Designing a minibinder against a Pseudogemmobacter aminoacyl-tRNA deacylase

The target is an aminoacyl-tRNA deacylase from Pseudogemmobacter.

Target sequence: MAATRGTDQLTRAGIPFTLHPYDYDPGAEKIGIAAAAALSLDPHLALKSLMVEVDGKPACCVIPSDASLSMKKVAAAFGGKQAAMMLPAKAEKLTGYHTGGISPFGQRRAVPTGFEASVCGAEKVWINAGQRGLLLGIAPGDALAVTGGKAVALIA

Starting binder sequence: MEEVEFTPEQVINRLARLLRKAIKAVGEDDLETAAIFLKSFERAVKRIKRDPELRRAYRENRKRFSSLLEELRSLTPEKRERFLKLLRKLR

Folding the sequences together gives this model.
Amino acid sequence: MAATRGTDQLTRAGIPFTLHPYDYDPGAEKIGIAAAAALSLDPHLALKSLMVEVDGKPACCVIPSDASLSMKKVAAAFGGKQAAMMLPAKAEKLTGYHTGGISPFGQRRAVPTGFEASVCGAEKVWINAGQRGLLLGIAPGDALAVTGGKAVALIA
Amino acid sequence: MEEVEFTPEQVINRLARLLRKAIKAVGEDDLETAAIFLKSFERAVKRIKRDPELRRAYRENRKRFSSLLEELRSLTPEKRERFLKLLRKLR
Repeated sequence: MAATRGTDQLTRAGIPFTLHPYDYDPGAEKIGIAAAAALSLDPHLALKSLMVEVDGKPACCVIPSDASLSMKKVAAAFGGKQAAMMLPAKAEKLTGYHTGGISPFGQRRAVPTGFEASVCGAEKVWINAGQRGLLLGIAPGDALAVTGGKAVALIA
Repeated sequence: MEEVEFTPEQVINRLARLLRKAIKAVGEDDLETAAIFLKSFERAVKRIKRDPELRRAYRENRKRFSSLLEELRSLTPEKRERFLKLLRKLR
């Protein structure tokens, strides 16, 4: 059984989840869509965790793998004026995860976290567990509760 | 289908957390997030009802939600009404 800081956080909180290992393709152009395909999941319910900066402050956006961020909506969601993607090296250092394995759960430091509202009504979503090649399935309400996150409009 | 075993106390704490988060979200006028917490709460309660051990633990531990009454009382009457309407709607 794989254990990550993310799965440890969920277990300590008494939050049920399922684990879904897959063959990670380091050459895939769209890592989240490739993960969904490998697990035969709807790419709209297999979410990607994207680190951003809003007015220079870090935040985490969790959105469908088949969607793109709207930087205008991201800025508004976190109460700022401008949003941009965080550079991969900075995201790895800040979260304590590697690119392709970044989870909103168990990050080295807690950051404001937003989940795309349009998918939060689903019974289950799949999110990286904090390790390349590993997704976890979780109820959106539990994901929001444990991260202190909010359901917000984030996608274009 | 849950593979990880949780104690009855952990199960009850998760339920209380979902309710507390919903109350806070209503206090911040974030009804969309509040509804999501309550949906997860309702789904969790349905699973508890199907498990005799968890159902008994839920009954025996419902008084642990007493602090939630204080949090509910800290809301304005208007916001308390919004919370109750949302809970009724999702039942």

All structures and binding changes described here are computed predictions, not experimental observations.

1. The binder changes K21M/I36F rank far worse than the starting design, which is our first reference. In the reference, K21 in helix 1 lies against target A145, and I36 in helix 2 rests on target C120, P140 and L144. The mutant cannot be placed reliably, so its contacts are unknown. An aromatic ring may be too bulky for the space that isoleucine fills, but the methionine could also be responsible.

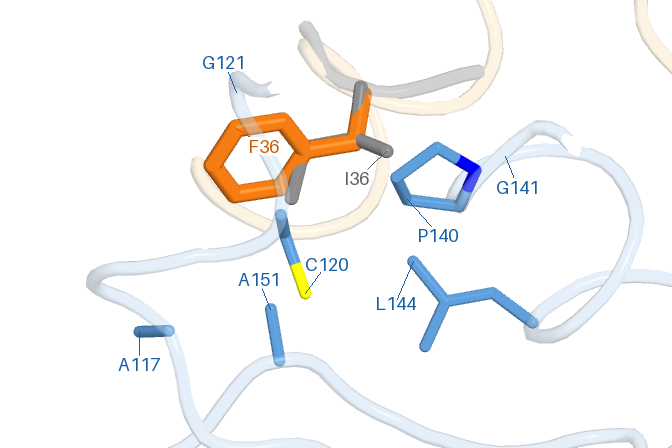
I36F near target C120, P140 and L144, with the old side chain in gray, the new one in orange and target residues in blue. In every panel, a dashed line is a polar contact in that particular model; the description keeps to bonds found in a majority of the models.

2. With E2R/D30S, two changes in binder loops, the ranking is about the same. E2 only grazes target F17, and arginine grazes F17 and L19. Both aspartate and serine at position 30 are in marginal contact with target K150. Neither position is much engaged, which probably explains why altering their charge matters so little. The reference stays.

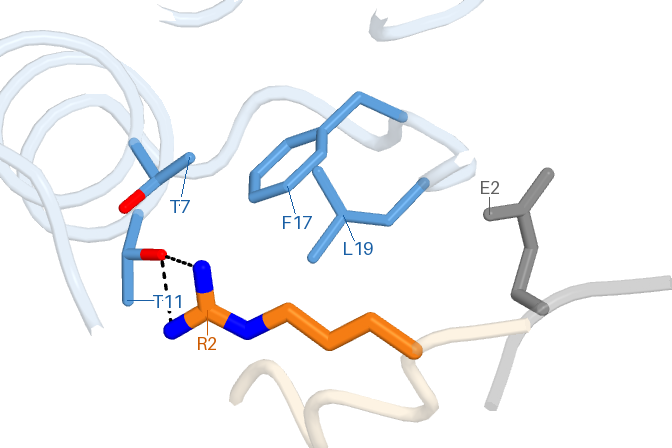
E2R beside target F17 and L19, with the old binder laid onto the new pose.

3. R17I/L18F/K21R/E32Q ranks worse and is dropped. In binder helix 1, R17 lies against target A13 and hydrogen-bonds to its backbone, whereas isoleucine cannot make that bond and only brushes target A145. The other changes add contact: F18 presses on target G141 and D142, R21 bonds to the A145 backbone, and Q32 in helix 2 meets target A117. Binder E3 also reaches target T18. However, binder I36 loses target P140, while F37 and S40 lose their contact and hydrogen bond with target G141. The gains seem not to repay the loss at A13 and the loosening of helix 2.

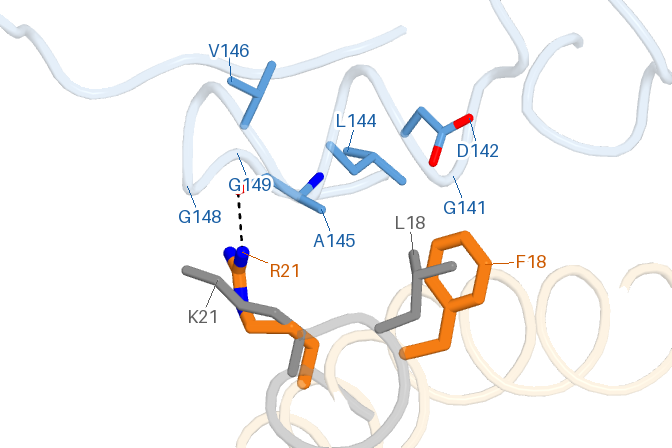
K21R and L18F beside target G141, D142 and A145.

4. The single change S40T ranks far better. S40, in binder helix 2, hydrogen-bonds to the backbone of target G141. Threonine keeps the hydroxyl and the bond, and adds a methyl group and close contact with the same residue. Glycine has no side chain and leaves the surface of the target helix open, so a slightly larger partner plausibly fills a gap. Here the gain in predicted binding belongs to one change, and the mutant becomes the reference.

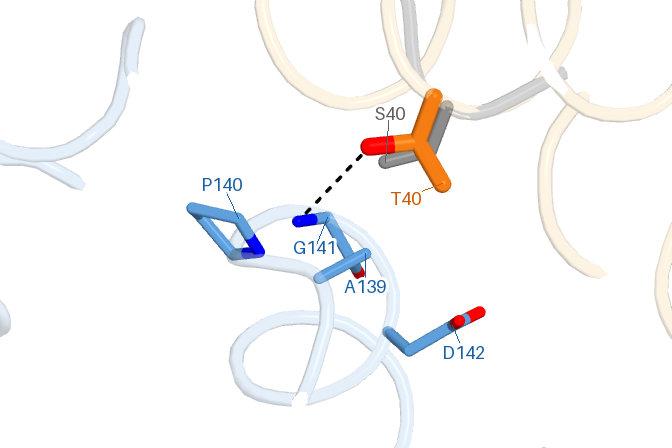
S40T beside target P140, G141 and D142.

5. Next comes E2I/F37I, which ranks better. In the binder's N-terminal loop, I2 settles against target M1 and L19, giving a nonpolar contact where glutamate only skimmed the surface. In helix 2, I37 covers the same target residues as phenylalanine did, G141, L144 and A145, so that patch does not need a ring. Binder M1 also gains contact with target T18, and binder R14 with target G14 and I15. Either change could account for the improvement, and both are carried forward.

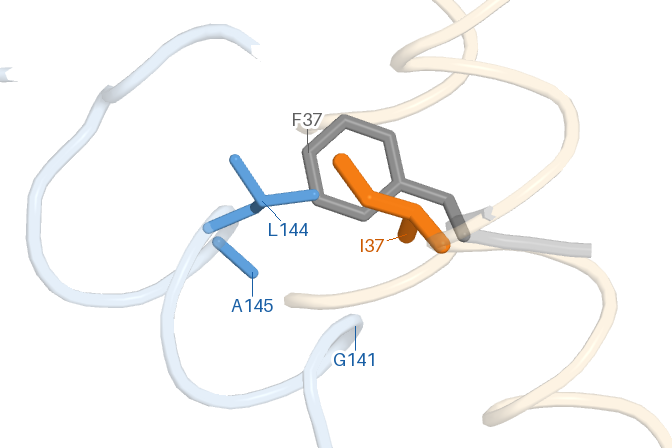
F37I facing target G141, L144 and A145.

6. The mutant M1Q/E28S/I37Q/K39R ranks worse, leaving the reference in place. Binder Q37 keeps target G141 but loses L144 and A145, and nearby binder T33 loses L144 too. Also in helix 2, R39 gives up the lysine's hydrogen bond to the backbone of target G121. Position 28 in helix 1 has no lasting contact either way. Terminal Q1 adds target H20, and binder R14 and R17 gain contact with target D142 and A145. A polar amide facing a nonpolar patch is the likeliest cost, though it is not tested alone.

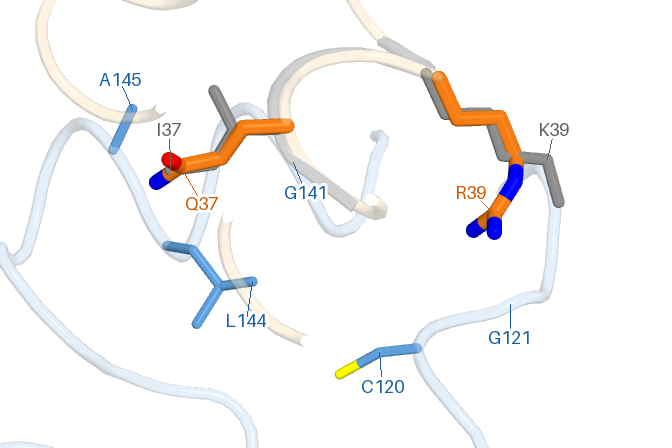
I37Q and K39R near target C120, G121, G141, L144 and A145.

7. M1S/F6Y/L15A/K39R ranks better and becomes the reference. In the N-terminal loop, binder F6 lies over target T11, G14, I15 and P16. Tyrosine gives up P16 but hydrogen-bonds to the I15 backbone, an attractive explanation because it combines ring contact with a polar anchor. Binder S1 touches target T18 as methionine did, and position 15 in helix 1 stays out of the interface. R39 again loses the bond to target G121, and binder R43 leaves target E123, so these contacts appear dispensable.

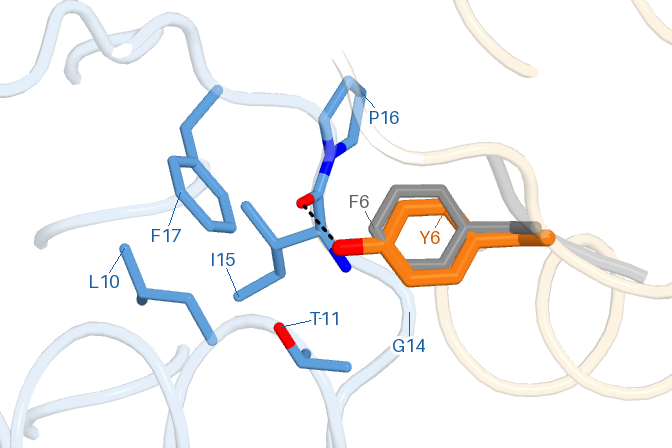
F6Y over target T11, G14, I15 and P16.

8. Two changes in binder helix 1, Q10Y/R14N, rank far worse and are not kept. In the reference, Q10 has only glancing contact with target T11, A13 and G14. R14 does much more, lying along target G14, I15 and P16 and forming a salt bridge with D142. No trustworthy binding arrangement emerges for the mutant. Asparagine is short and neutral, so it probably cannot replace either arginine's reach or its charge, although the tyrosine may contribute.

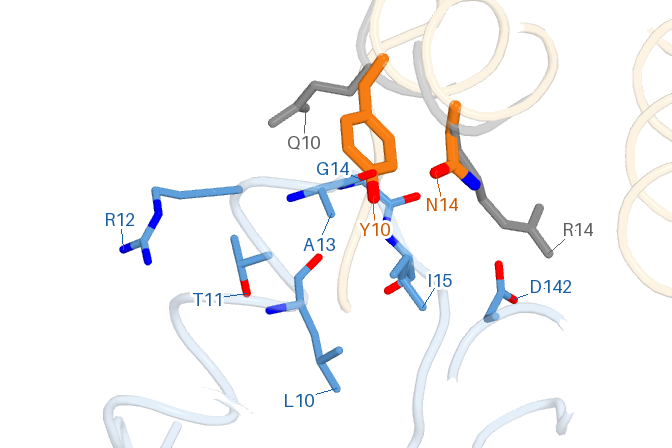
R14N and Q10Y near target G14, I15 and D142, with the mutant laid onto the earlier design's pose.

9. At the same positions, Q10F/R14Q ranks worse, and the reference is retained. Binder F10 remains at the fringe of the interface. Q14 keeps target G14 and I15 but loses P16, and a neutral hydrogen bond to D142 replaces the salt bridge. New contacts from binder E32 to target A151 and from I37 to G141 do not compensate. Glutamine is longer than asparagine and preserves part of arginine's role, which may explain the milder setback.

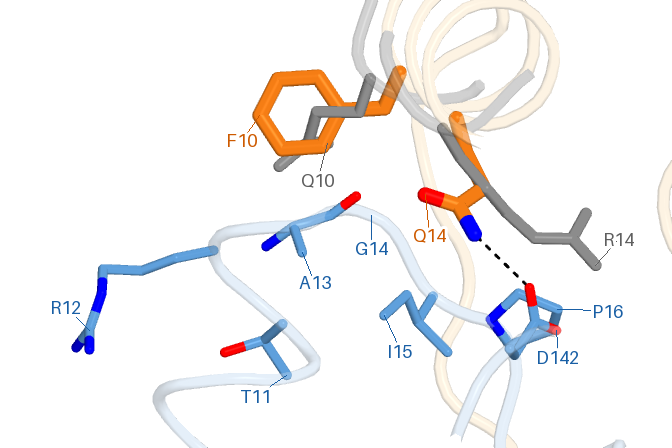
R14Q and Q10F near target T11, G14, I15 and D142.

10. For V4P/A34G, the ranking is better. In the N-terminal loop, binder V4 touches target M1 and F17, and proline keeps both while adding T11. Its ring also restricts the backbone and may hold the loop in a shape suited to this surface. Position 34 in helix 2 has no persistent target contact before or after, yet binder L18, I37 and R43 gain contact with target D142, G141 and E123, respectively. A small shift caused by the glycine therefore cannot be excluded. Both changes enter the reference.

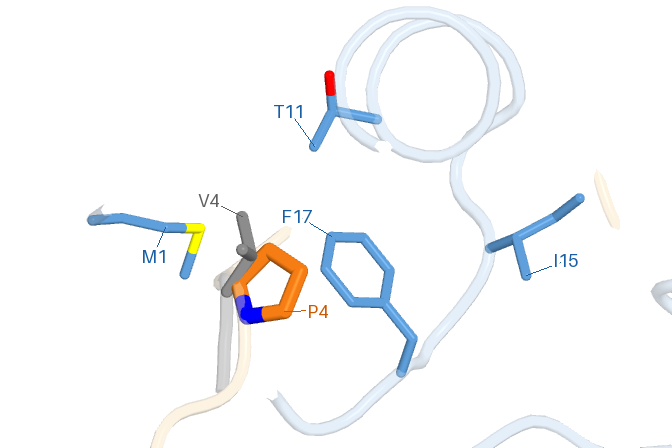
V4P beside target M1, T11 and F17.

11. S1R/R17H ranks worse and is discarded. At the binder's N terminus, arginine makes fuller contact than serine, reaching target T18 and H20, but brings its positive charge close to target K124. In helix 1, histidine loses R17's contact and backbone hydrogen bond with target A13, and merely grazes target A145 and V146. Binder L18 and R43 also lose their partners. Charge repulsion and the lost bond are both plausible costs, and the latter echoes mutant 3.

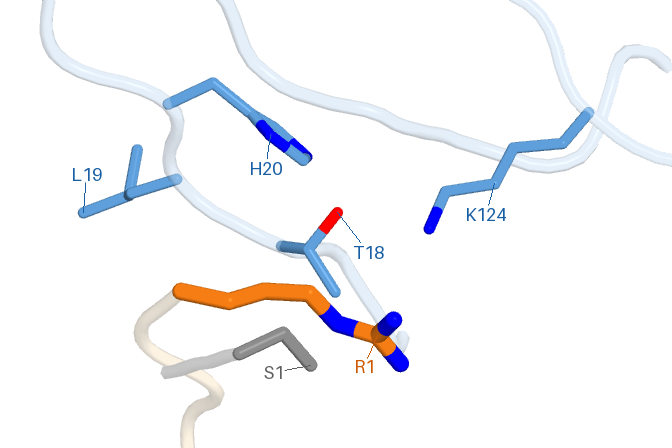
S1R near target T18, H20 and K124.

12. The conservative pair D30N/R82K leaves the ranking essentially unchanged. Binder N30, in a loop, sits closer against target K150 than aspartate did, but has no negative charge to complement it. Position 82 in helix 4 makes no sustained contact with the target. As in mutant 2, position 30 seems tolerant of small polar residues. Neither change is kept.

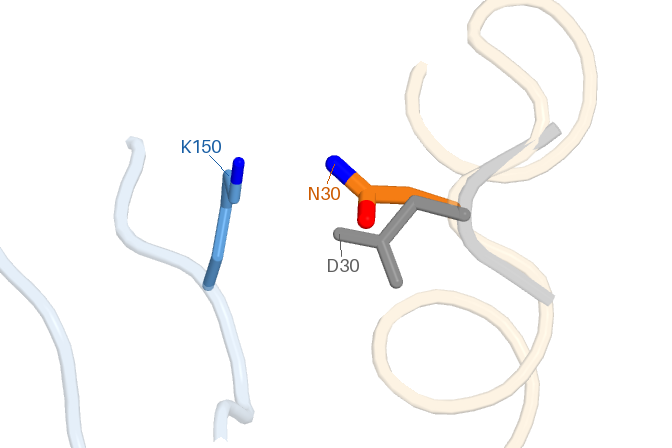
D30N beside target K150.

13. On its own, K21Q ranks about level with the reference, which stays. Lysine and glutamine both lie against target A145 from binder helix 1, suggesting that this contact uses the side chain's carbon stem and does not need a positive tip. Elsewhere, binder R39 gains hydrogen bonds to the backbone of target G121 and A122 while R43 loses target E123, with no net benefit.

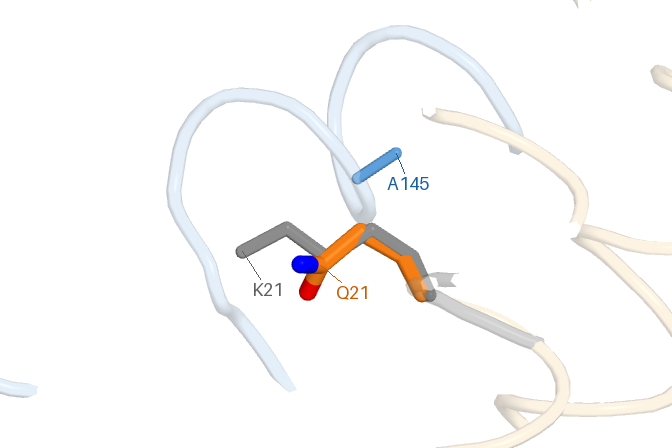
K21Q beside target A145.

14. I2Y/R14Y ranks worse and is set aside. Binder Y2 keeps the backbone-to-backbone hydrogen bond that I2 makes with target L19, and adds contact with target M1 and L19. Y14 spreads over target G14, I15, P16 and D142, but offers D142 a hydrogen bond in place of the salt bridge. Binder P4, L18 and R43 lose contact with target M1, D142 and E123, respectively. Together with mutants 8 and 9, this suggests that broader contact does not substitute for the charge at position 14.

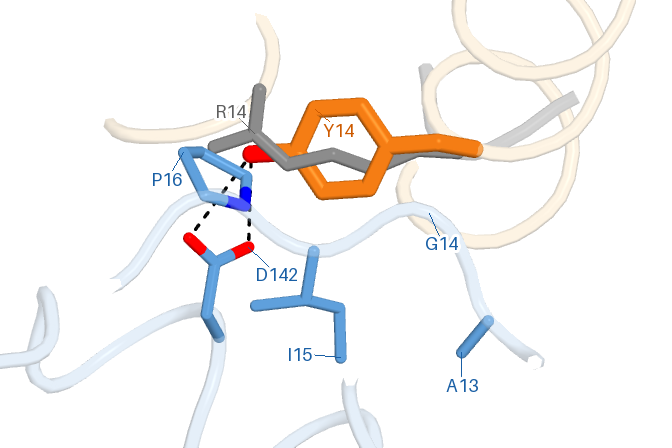
R14Y near target G14, I15, P16 and D142.

15. Shortening two side chains, I2V/L90A, makes no appreciable difference to the ranking. Binder V2 touches target M1, while the backbone bond to target L19 drops out. A90 in helix 4 loses the leucine's faint contact with target G121, and binder L18 and R43 again slip from their partners. None of these contacts appears decisive here. The reference is unchanged.

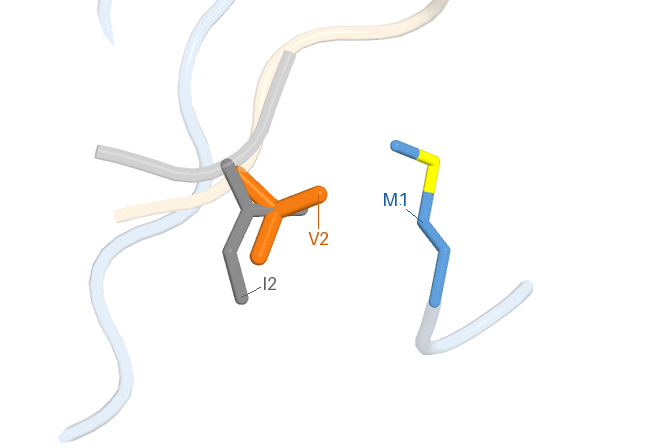
I2V beside target M1.

16. With E3R/L18F, the design ranks far worse, and both changes are rejected. Binder position 3, in the N-terminal loop, touches target T18 as either glutamate or arginine. In helix 1, F18 extends leucine's contact with target D142 to I15 and A145. The contacts alone do not explain the drop. L18F also appears in mutant 3, so crowding by the ring is a possibility, but so is a cost from the charge reversal.

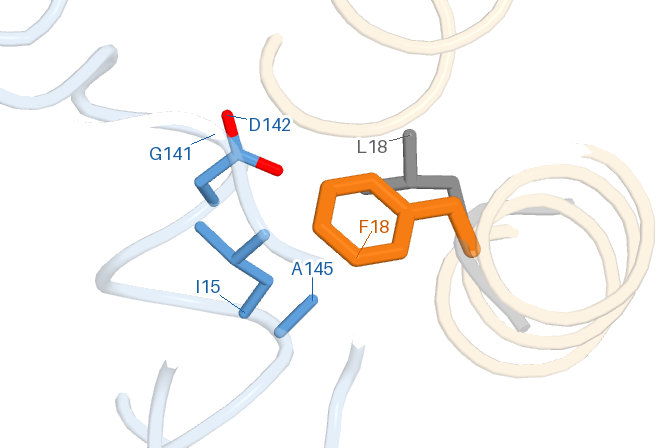
L18F among target I15, D142 and A145.

17. E3A/K21E/I37V/R43Y ranks far worse and is not adopted. In the reference, binder E3 touches target T18, K21 touches A145, I37 covers G141, L144 and A145, and R43 in helix 2 meets E123. The mutant's position on the target is too uncertain to read contacts from. Valine may underfill the nonpolar patch, and the changes at 21 and 43 make the binder less positive near acidic target residues, but the causes cannot be separated.

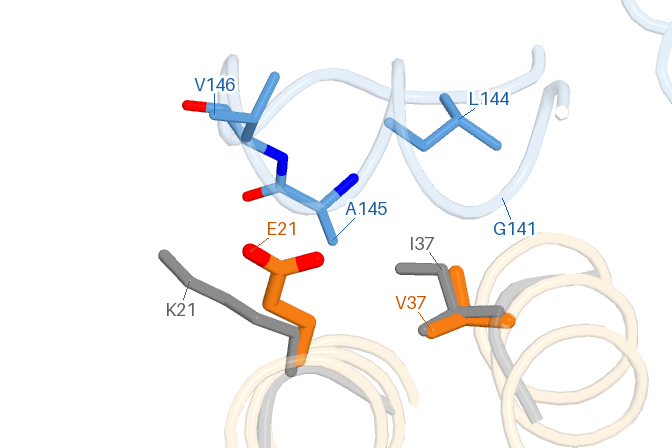
I37V and K21E near target G141, L144 and A145, with the mutant laid onto the earlier design's pose.

The best design overall is mutant 10, which carries M1S/E2I/V4P/F6Y/L15A/A34G/F37I/K39R/S40T. It ranks far better than the starting design, and its interface is predicted with confidence.

Final binder sequence: SIEPEYTPEQVINRAARLLRKAIKAVGEDDLETGAIILRTFERAVKRIKRDPELRRAYRENRKRFSSLLEELRSLTPEKRERFLKLLRKLR

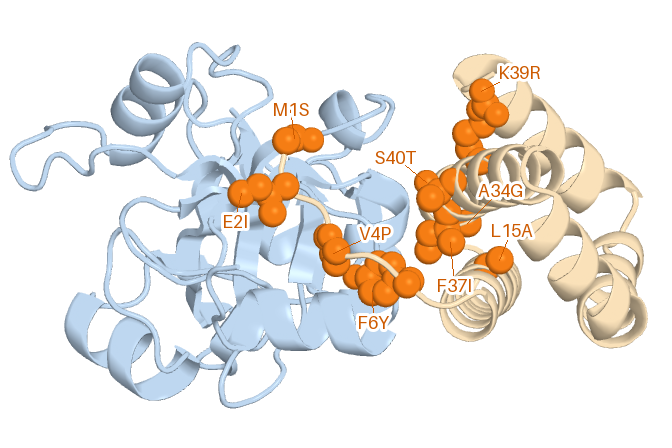
The whole final complex, with the target in pale blue, the binder in pale orange and the side chains that differ from the start as orange spheres.

The predictions favor a binder whose helix 2 fits closely against the target helix running from P140 to A145. Threonine at binder position 40, facing target G141, is the one benefit established by a single change. Isoleucines at 36 and 37 cover the nonpolar surface around target L144, and binder T33 hydrogen-bonds to the backbone of target A151.

From helix 1, the predictions favor arginine at 14 for the salt bridge to target D142, arginine at 17 for the backbone of target A13, and leucine at 18. Position 21 accepts lysine or glutamine. In the N-terminal loop, they favor a compact nonpolar residue at 2, proline at 4 and tyrosine at 6, lying along target M1, T11 and G14 to L19.

The changes to avoid, each seen only alongside others, are replacing either of those arginines, placing phenylalanine at 18 or 36, putting a polar residue at 37, and bringing positive charge near target K124. Additional contacts alone do not ensure better predicted binding.